Engineer: A loop phenylalanine stands out at this site, with both its backbone and its ring within the binder's reach. The target is a NodB homology domain-containing protein from Alternaria.

Target: MSDSNHLGVPMCLEEFGLACDGSKWPPGFNTSATPRPRLGDVPYGKKFRSCTVENKLALTYDDGPSQWTPDLLDILKEHDAKATFFVSGIKLYDDLVNHRSEKTPAIIRRMYNEGHQIAGHTWSHPDMDQLDSQQRRHELIKGEIGFVDILGFFPTYMRPPYNICGAECQTDVGELGYHVVSVEAPAISQMA

Starting nanobody: EVQLLESGGGLVQAGDSLRLSCAASGRTFSNYIMGWFRQAPGKEREFVAAIGLIGSVTYYADSVKGRFTISRDNAKNTVYLQMNSLKPEDTAIYYCAAKEAGPGFTPDSPDDYDYWGQGTQVTVSS

Predicted starting complex, target first:
């Protein structure tokens, strides 16, 4: 279970170091058995690039939260603009080992409370096509656990790292009930 | 299955405070997002407040922000609605609702909630 340090896999030599957060599990409710209903007209699993809402500003951010995110949120609020944030799961926390800071979780809650869309960007930001199906499912489930811990729910839209999600990836993410957004698409809230 | 029972309603004067409770029984309470809705005579059921699984995320209708506080005690399987500075416009039947944690969540949509209580009457006189 914790032996990835020595087996020729991506090297993480310290179980509790920040560099190892990609291999850890966040605290919280395990969503692996949660029902995955299929609702609406937007495809599940398949990448899509079109949006049904015309003339809306399509602001999306894959980068964050960071030290700049509060300033960005201030600017968006000043201009009455909304955005979609694709968040990698390990970015939901300041330090998985310590759990002593609520700085990043508070920023995530602020994103939601100010009307922005939050969407998934996997847990550890891997090339999803280099993973097997169980590893891909874990990348999504870990993100869900973190989102539920912070927000009480998890998003159903995701953008694959590097925009890479081939046929096997698309099958796995689709079975978990995700809409897959390409880098060319408008904000997710416009896709319903 | 979850069963929900509201209590704490009554007749109060404008400006008063009132605390509603919703006791949950059945399945694991900590897996549920909890919400409060209200319905005045002749009107549609409207969202009041919601709270996430551990209590750190809350949602409020604009009409109650700053006056109402939702909270929960997972050890007691109970969600609360503290209502301060009550107005006659707050007069309604108040309903507790529950949704199992899962994909997506629209706090102000009654259709997102799986289980409902019977309601408790709150009447605010001027």
């Amino acid at each position: 279970m914790s032996d990835s340090n020595h087996l020729g896999v991506p090297m993480c030599l310290e179980e509790f170091g920040l560099a190892c957060d990609g291999s850890k599990w966040p605290p919280g409710f395990n969503t692996s058995a949660t029902p995955r209903p299929r609702l609406g007209d937007v495809p599940y699993g398949k990448k899509f690039r079109s949006c049904t809402v015309e003339n809306k500003l399509a602001l999306t951010y894959d980068d964050g939260p960071s030290q700049w995110t509060p300033d960005l949120l201030d600017i968006l609020k000043e201009h009455d603009a909304k955005a979609t944030f694709f968040v990698s799961g390990i970015k939901l926390y300041d330090d998985l080992v310590n759990h002593r800071s609520e700085k990043t979780p508070a920023i995530i809650r602020r994103m939601y409370n100010e009307g922005h869309q939050i969407a998934g960007h996997t847990w550890s930001h891997p090339d999803m096509d280099q993973l097997d199906s169980q590893q891909r499912r874990h990348e999504l489930i870990k993100g869900e656990i973190g989102f539920v811990d912070i927000l009480g729910f998890f998003p159903t839209y995701m953008r694959p790292p590097y925009n890479i999600c081939g046929a096997e990836c698309q099958t796995d993410v689709g079975e978990l009930g995700y809409h897959v957004v390409s880098v060319e698409a408008p904000a997710i809230s416009q896709m319903a | 299955e979850v069963q929900l029972l509201e209590s704490g309603g009554g007749l109060v004067q404008a400006g008063d405070s009132l605390r509603l409770s919703c006791a949950a029984s059945g399945r694991t309470f900590s897996n549920y997002i909890m919400g409060w809705f209200r319905q005045a005579p002749g009107k549609e059921r409207e969202f009041v407040a919601a709270i996430g699984l551990i209590g750190s995320v809350t949602y409020y209708a604009d009409s109650v922000k700053g006056r109402f506080t939702i909270s929960r005690d997972n050890a007691k399987n109970t969600v609360y609605l503290q209502m301060n500075s009550l107005k006659p416009e707050d007069t309604a039947i108040y309903y507790c609702a529950a949704k199992e944690a899962g994909p997506g969540f629209t706090p102000d949509s009654p259709d997102d909630y799986d289980y409902w209580g019977q309601g408790t009457q709150v009447t605010v006189s001027s």

Analyst: That is target F154, whose backbone hydrogen-bonds to binder G102 and G104 in CDR3. Numbering is sequential along each chain. Swapped residues are the binder's, and their contact partners are the target's. All structures and binding effects here are computed predictions, not experimental measurements.

Engineer: What about S56P with Y59D in CDR2? S56 grazes R109 and D149, while Y59 rests on Y112 and hydrogen-bonds to the L151 backbone.

Analyst: Predicted binding is weaker, so the start remains the incumbent. No reliable pose emerges. Aspartate may be too short to replace tyrosine, though the proline could also interfere.

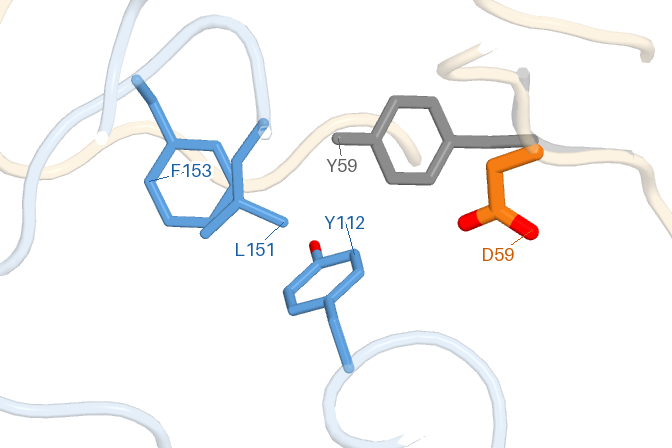
Y59D overlaid on the earlier pose near Y112, L151 and F153, with the old side chain gray, the new orange and target residues blue. Each close-up shows one of several predicted models, with close polar atoms joined by dashes; the description keeps to bonds found in a majority of the models.

Engineer: And L53P with S56T? L53, also in CDR2, lies against G152, and S56 has those faint contacts.

Analyst: Predicted binding is much stronger, making this the incumbent. P53 meets V148, and T56 hydrogen-bonds to D149 and its backbone. Binder I54 gains D149, and binder P107 gains F153. Proline may stiffen the loop while threonine anchors it.

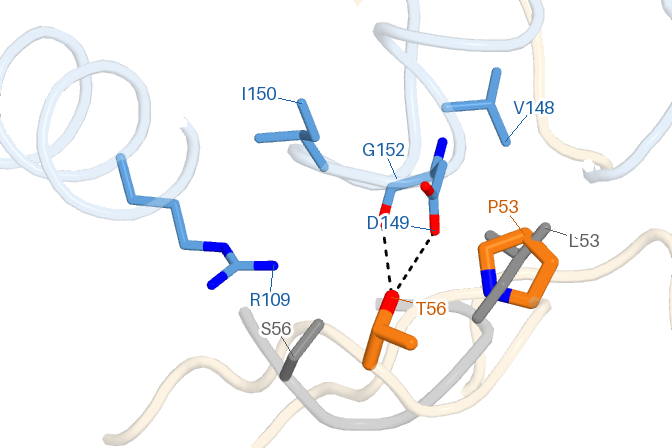
S56T and L53P beside R109, V148, D149 and G152.

Engineer: How do Y59G, A101I and P103I fare? Y59 holds Y112 and L151. In CDR3, A101 touches F29, and P103 touches P37, F154 and T156.

Analyst: The variant has far weaker predicted binding and no dependable pose. Glycine removes the ring, and the isoleucines may crowd CDR3.

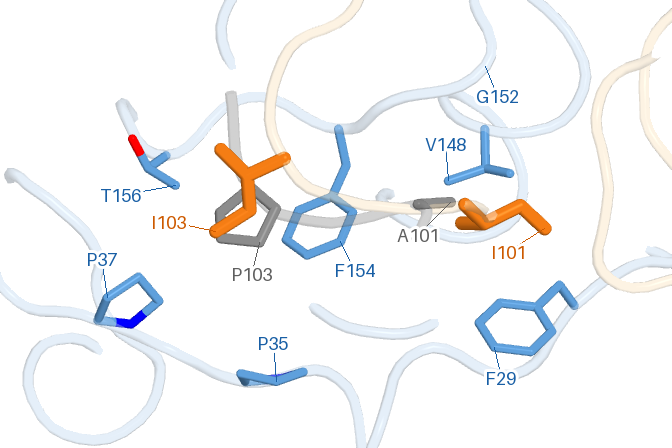
P103I and A101I near F29, P37, F154 and T156.

Engineer: Y59I with G102L? That replaces the same tyrosine and a glycine bonded to F154.

Analyst: Predicted binding is much weaker, with no convincing placement. Isoleucine lacks the hydroxyl, and leucine may obstruct the backbone pairing.

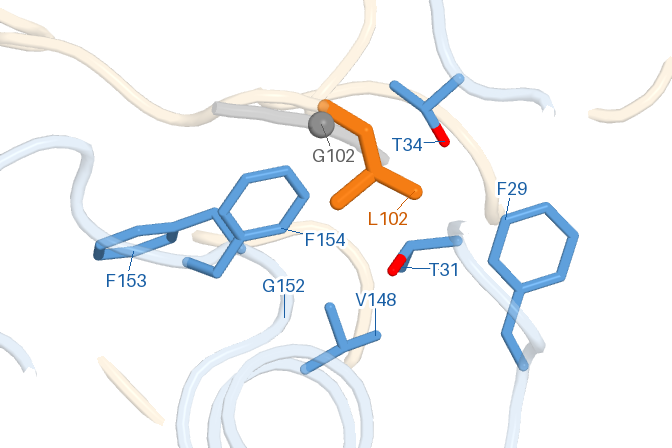
G102L near F29, F153 and F154.

Engineer: What do T56H, E100I and P103M do? T56 bonds to D149, E100 in CDR3 brushes F29 and P35, and P103 sits against P37, F154 and T156.

Analyst: They give stronger predicted binding and a new incumbent. H56 bonds to D149 and, through its backbone, R109. I100 leans on F29, while M103 keeps F154 and T156 and reaches G177 and Y178. Broader nonpolar contact plausibly helps, although binder I33 loses G152.

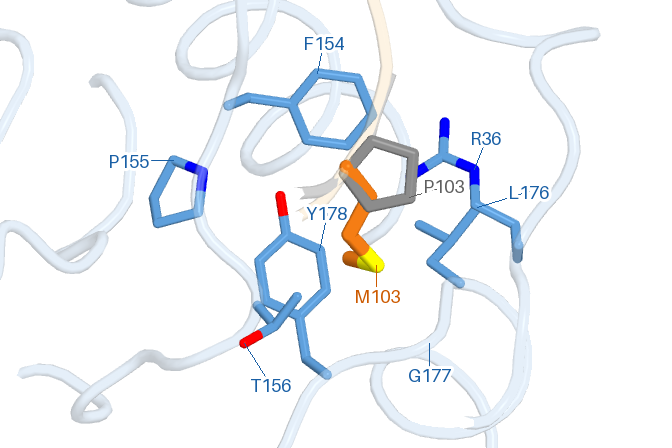
P103M among F154, T156, G177 and Y178.

Engineer: Consider P53L, A101E and G102E. P53 contacts V148 and G152, A101 contacts F29 and V148, and G102 pairs with F154.

Analyst: Predicted binding becomes far weaker, and the pose is uncertain. Two carboxylates probably suit this nonpolar patch poorly.

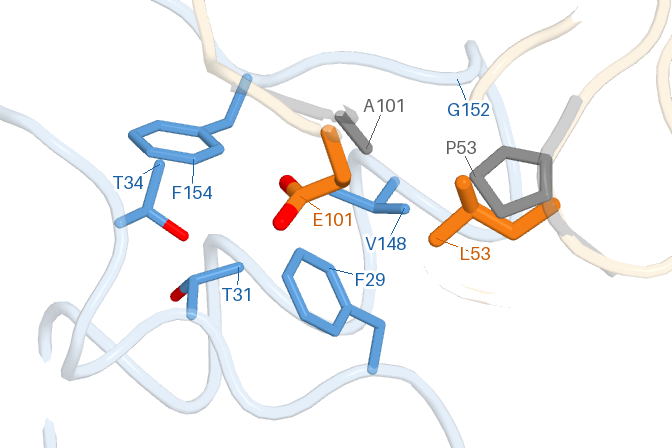
A101E and P53L overlaid on the earlier pose near F29, V148 and G152.

Engineer: And P53I with A101L, replacing those same two neighbors of V148?

Analyst: Much weaker binding is predicted, and the nanobody shifts. I53 touches V148 and pairs with the G152 backbone, while L101 meets F153 and F154. Binder V57 gains G152, binder I54 trades D149 for F29, and binder H56 loses both hydrogen bonds. Extra bulk may displace the loops.

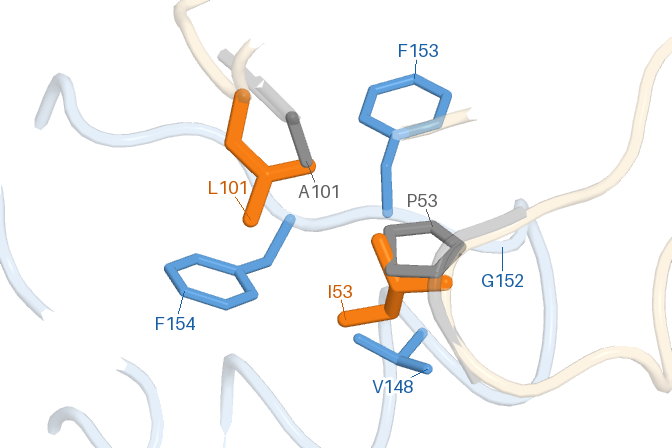
A101L and P53I near V148, G152, F153 and F154, with the old binder overlaid on the new pose.

Engineer: M103H with G104I? M103 spans F154, T156, G177 and Y178, and G104 bonds to the F154 backbone.

Analyst: Predicted binding is far weaker. H103 touches P37, F154 and T156 but misses G177 and Y178. I104 meets L39 without the F154 bond. Binder P53, I100 and P107 also lose contacts, suggesting that disturbing this pairing loosens the wider interface.

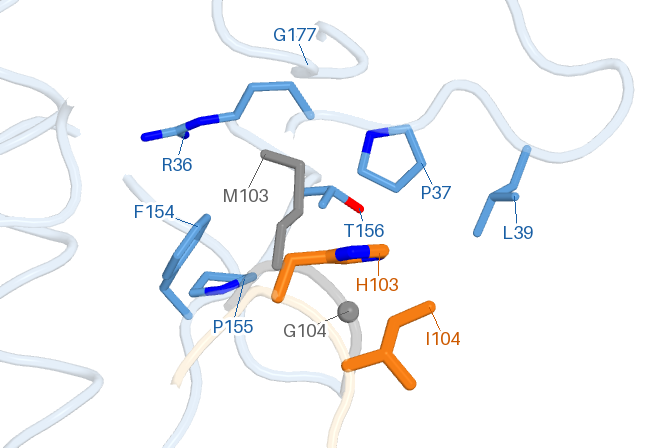
M103H and G104I near P37, L39, F154 and T156.

Engineer: What about Y59R, G102M and M103L? The old residues hold Y112 and L151, the F154 backbone, and the patch around T156, respectively.

Analyst: This combination is predicted to bind much more weakly, with no trustworthy pose. Losing the tyrosine or the glycine could explain it, so leucine cannot be judged separately.

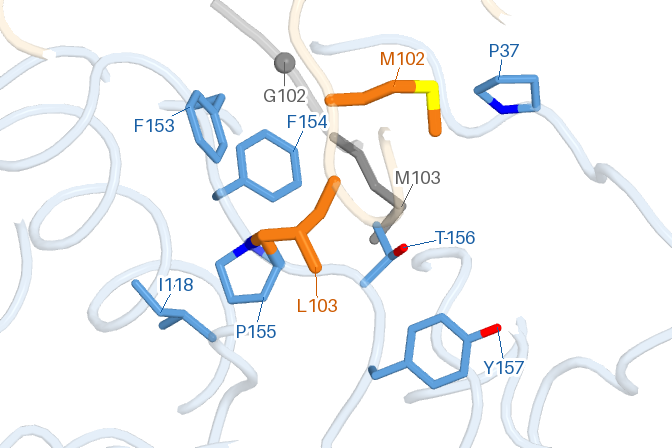
M103L and G102M near P37, F154 and T156.

Engineer: Take P53N, Y59F and G102D. P53 lies on V148 and G152, Y59 on Y112 and L151, and G102 bonds to F154.

Analyst: Again predicted binding is far weaker and the placement unresolved. Phenylalanine keeps the ring without the hydroxyl, but the other swaps obscure whether that matters.

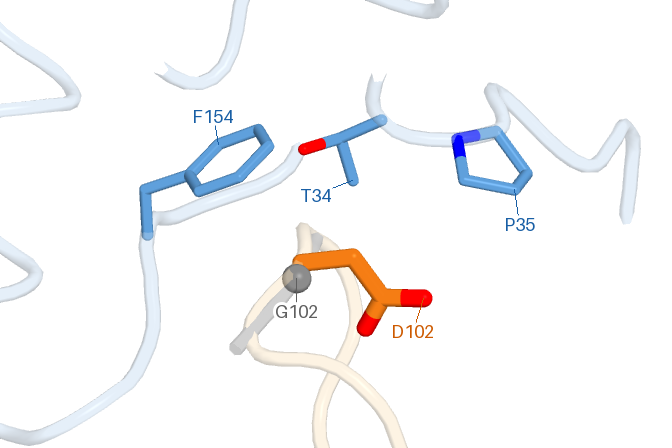
G102D beside T34, P35 and F154.

Engineer: V57I with G102Q? V57 in CDR2 nestles against R109, I150 and L151, and G102 has its F154 bond.

Analyst: The prediction is much weaker binding, without a settled pose. V57I adds just one carbon, so suspicion falls on replacing the glycine, though no variant changes it alone.

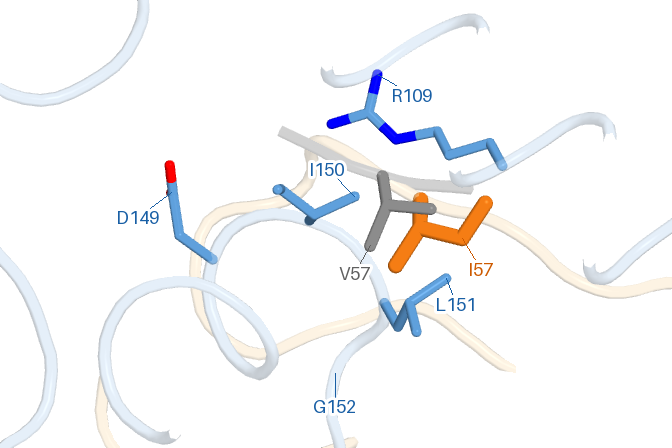
V57I beside R109, I150 and L151.

Engineer: How about I33N, T106N and D108Y? I33 in CDR1 skims G152. In CDR3, T106 skims Y112, and D108 has no lasting contact.

Analyst: Predicted binding is stronger, and this becomes the incumbent. N33 hydrogen-bonds to the G152 backbone and Y108 to N113, while N106 still only grazes Y112. The new bonds may outweigh contacts lost by binder P53, I100 and P107.

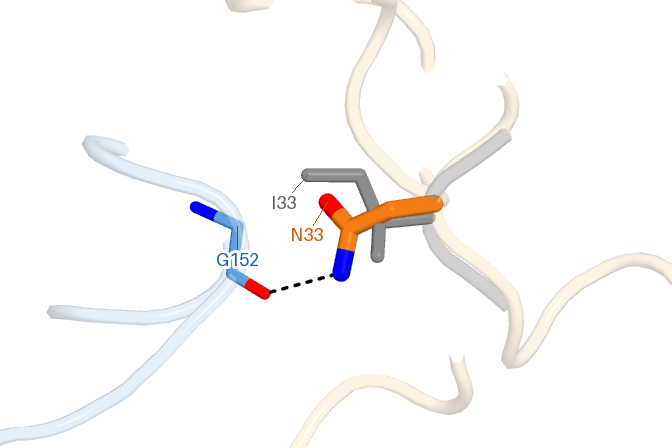
I33N next to G152.

Engineer: F105L, N106D and Y108F? F105 in CDR3 rests on F153, N106 grazes Y112, and Y108 bonds to N113.

Analyst: Predicted binding is essentially unchanged, so the incumbent stays. L105 only brushes F153, and F108 loses the N113 bond and skims Y112. D106 gains a hydrogen bond to Y112, which may compensate.

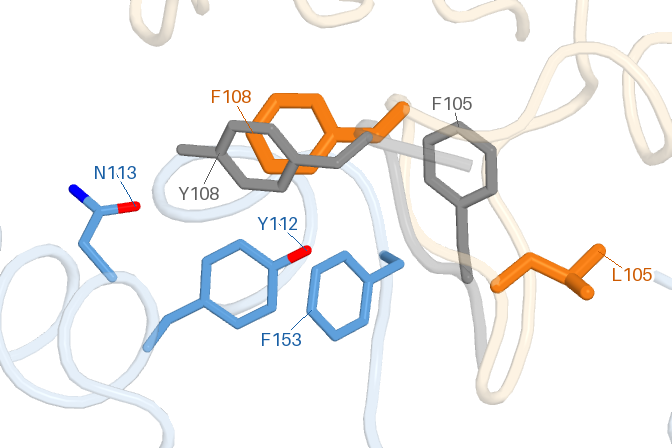
Y108F and F105L near Y112, N113 and F153.

Engineer: And N33T with I54L? N33 bonds to the G152 backbone, and I54 in CDR2 touches D149.

Analyst: Stronger predicted binding makes this the incumbent. T33 keeps the bond, and L54 adds P27 and G28 to its D149 contact. Binder I100 gains F29 and T34, and binder Y59 packs against L151. Leucine's different branching may extend its reach.

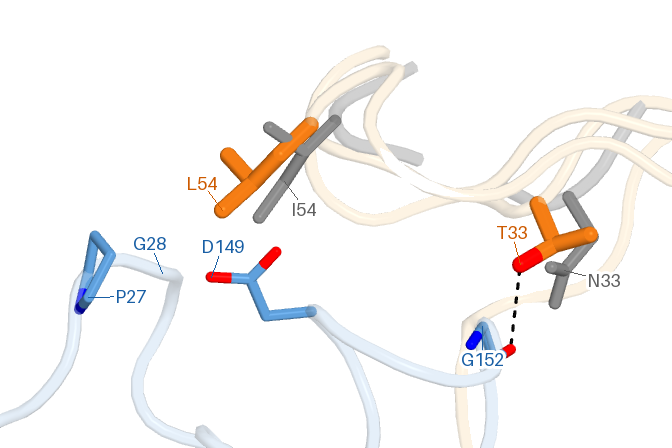
I54L and N33T near P27, G28, D149 and G152.

Engineer: What happens with T33S and H56F? T33 bonds to G152, and H56 to R109 and D149.

Analyst: Predicted binding is far weaker. S33 hardly reaches G152, F56 lies against target R100 and D149 without hydrogen bonds, and binder I100 loses F29 and T34. Phenylalanine's ring cannot bond to aspartate, a likely contributor.

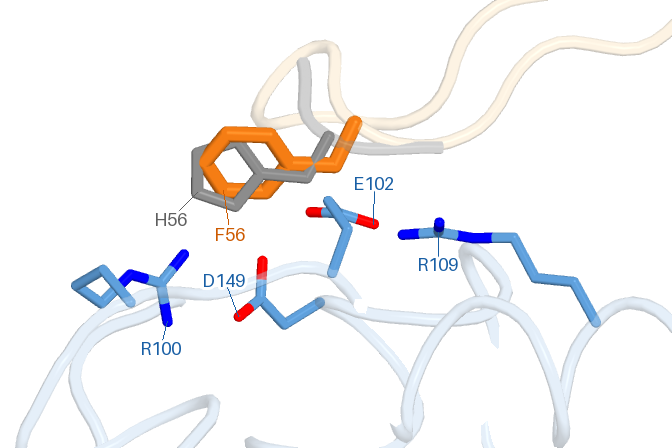
H56F among target R100, E102, R109 and D149.

Engineer: Which design is best overall?

Analyst: The incumbent carrying I33T, L53P, I54L, S56H, E100I, P103M, T106N and D108Y. It has a confident modelled interface and much stronger predicted binding than the start.

Final nanobody: EVQLLESGGGLVQAGDSLRLSCAASGRTFSNYTMGWFRQAPGKEREFVAAIGPLGHVTYYADSVKGRFTISRDNAKNTVYLQMNSLKPEDTAIYYCAAKIAGMGFNPYSPDDYDYWGQGTQVTVSS

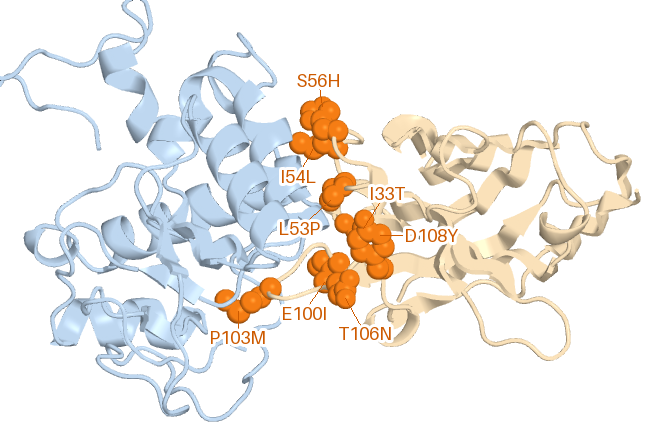
The final complex, with the target pale blue, the binder pale orange and changed side chains as orange spheres.

Engineer: So what does this target want?

Analyst: The swaps come in groups, so individual roles are inferred. The predictions favor binder G102 and G104 pairing with the target's F154 backbone, and binder Y59 engaging Y112 and L151. They favor compact residues at binder 53 and 101 against V148, and nonpolar reach at 54, 100 and 103 toward P27, F29 and Y178, respectively. Hydrogen-bonding side chains suit binder 33 and 56, facing G152 and D149, while 105, 106 and 108 seem more tolerant. Avoid replacing either glycine or Y59, enlarging A101, or putting a purely nonpolar ring at 56.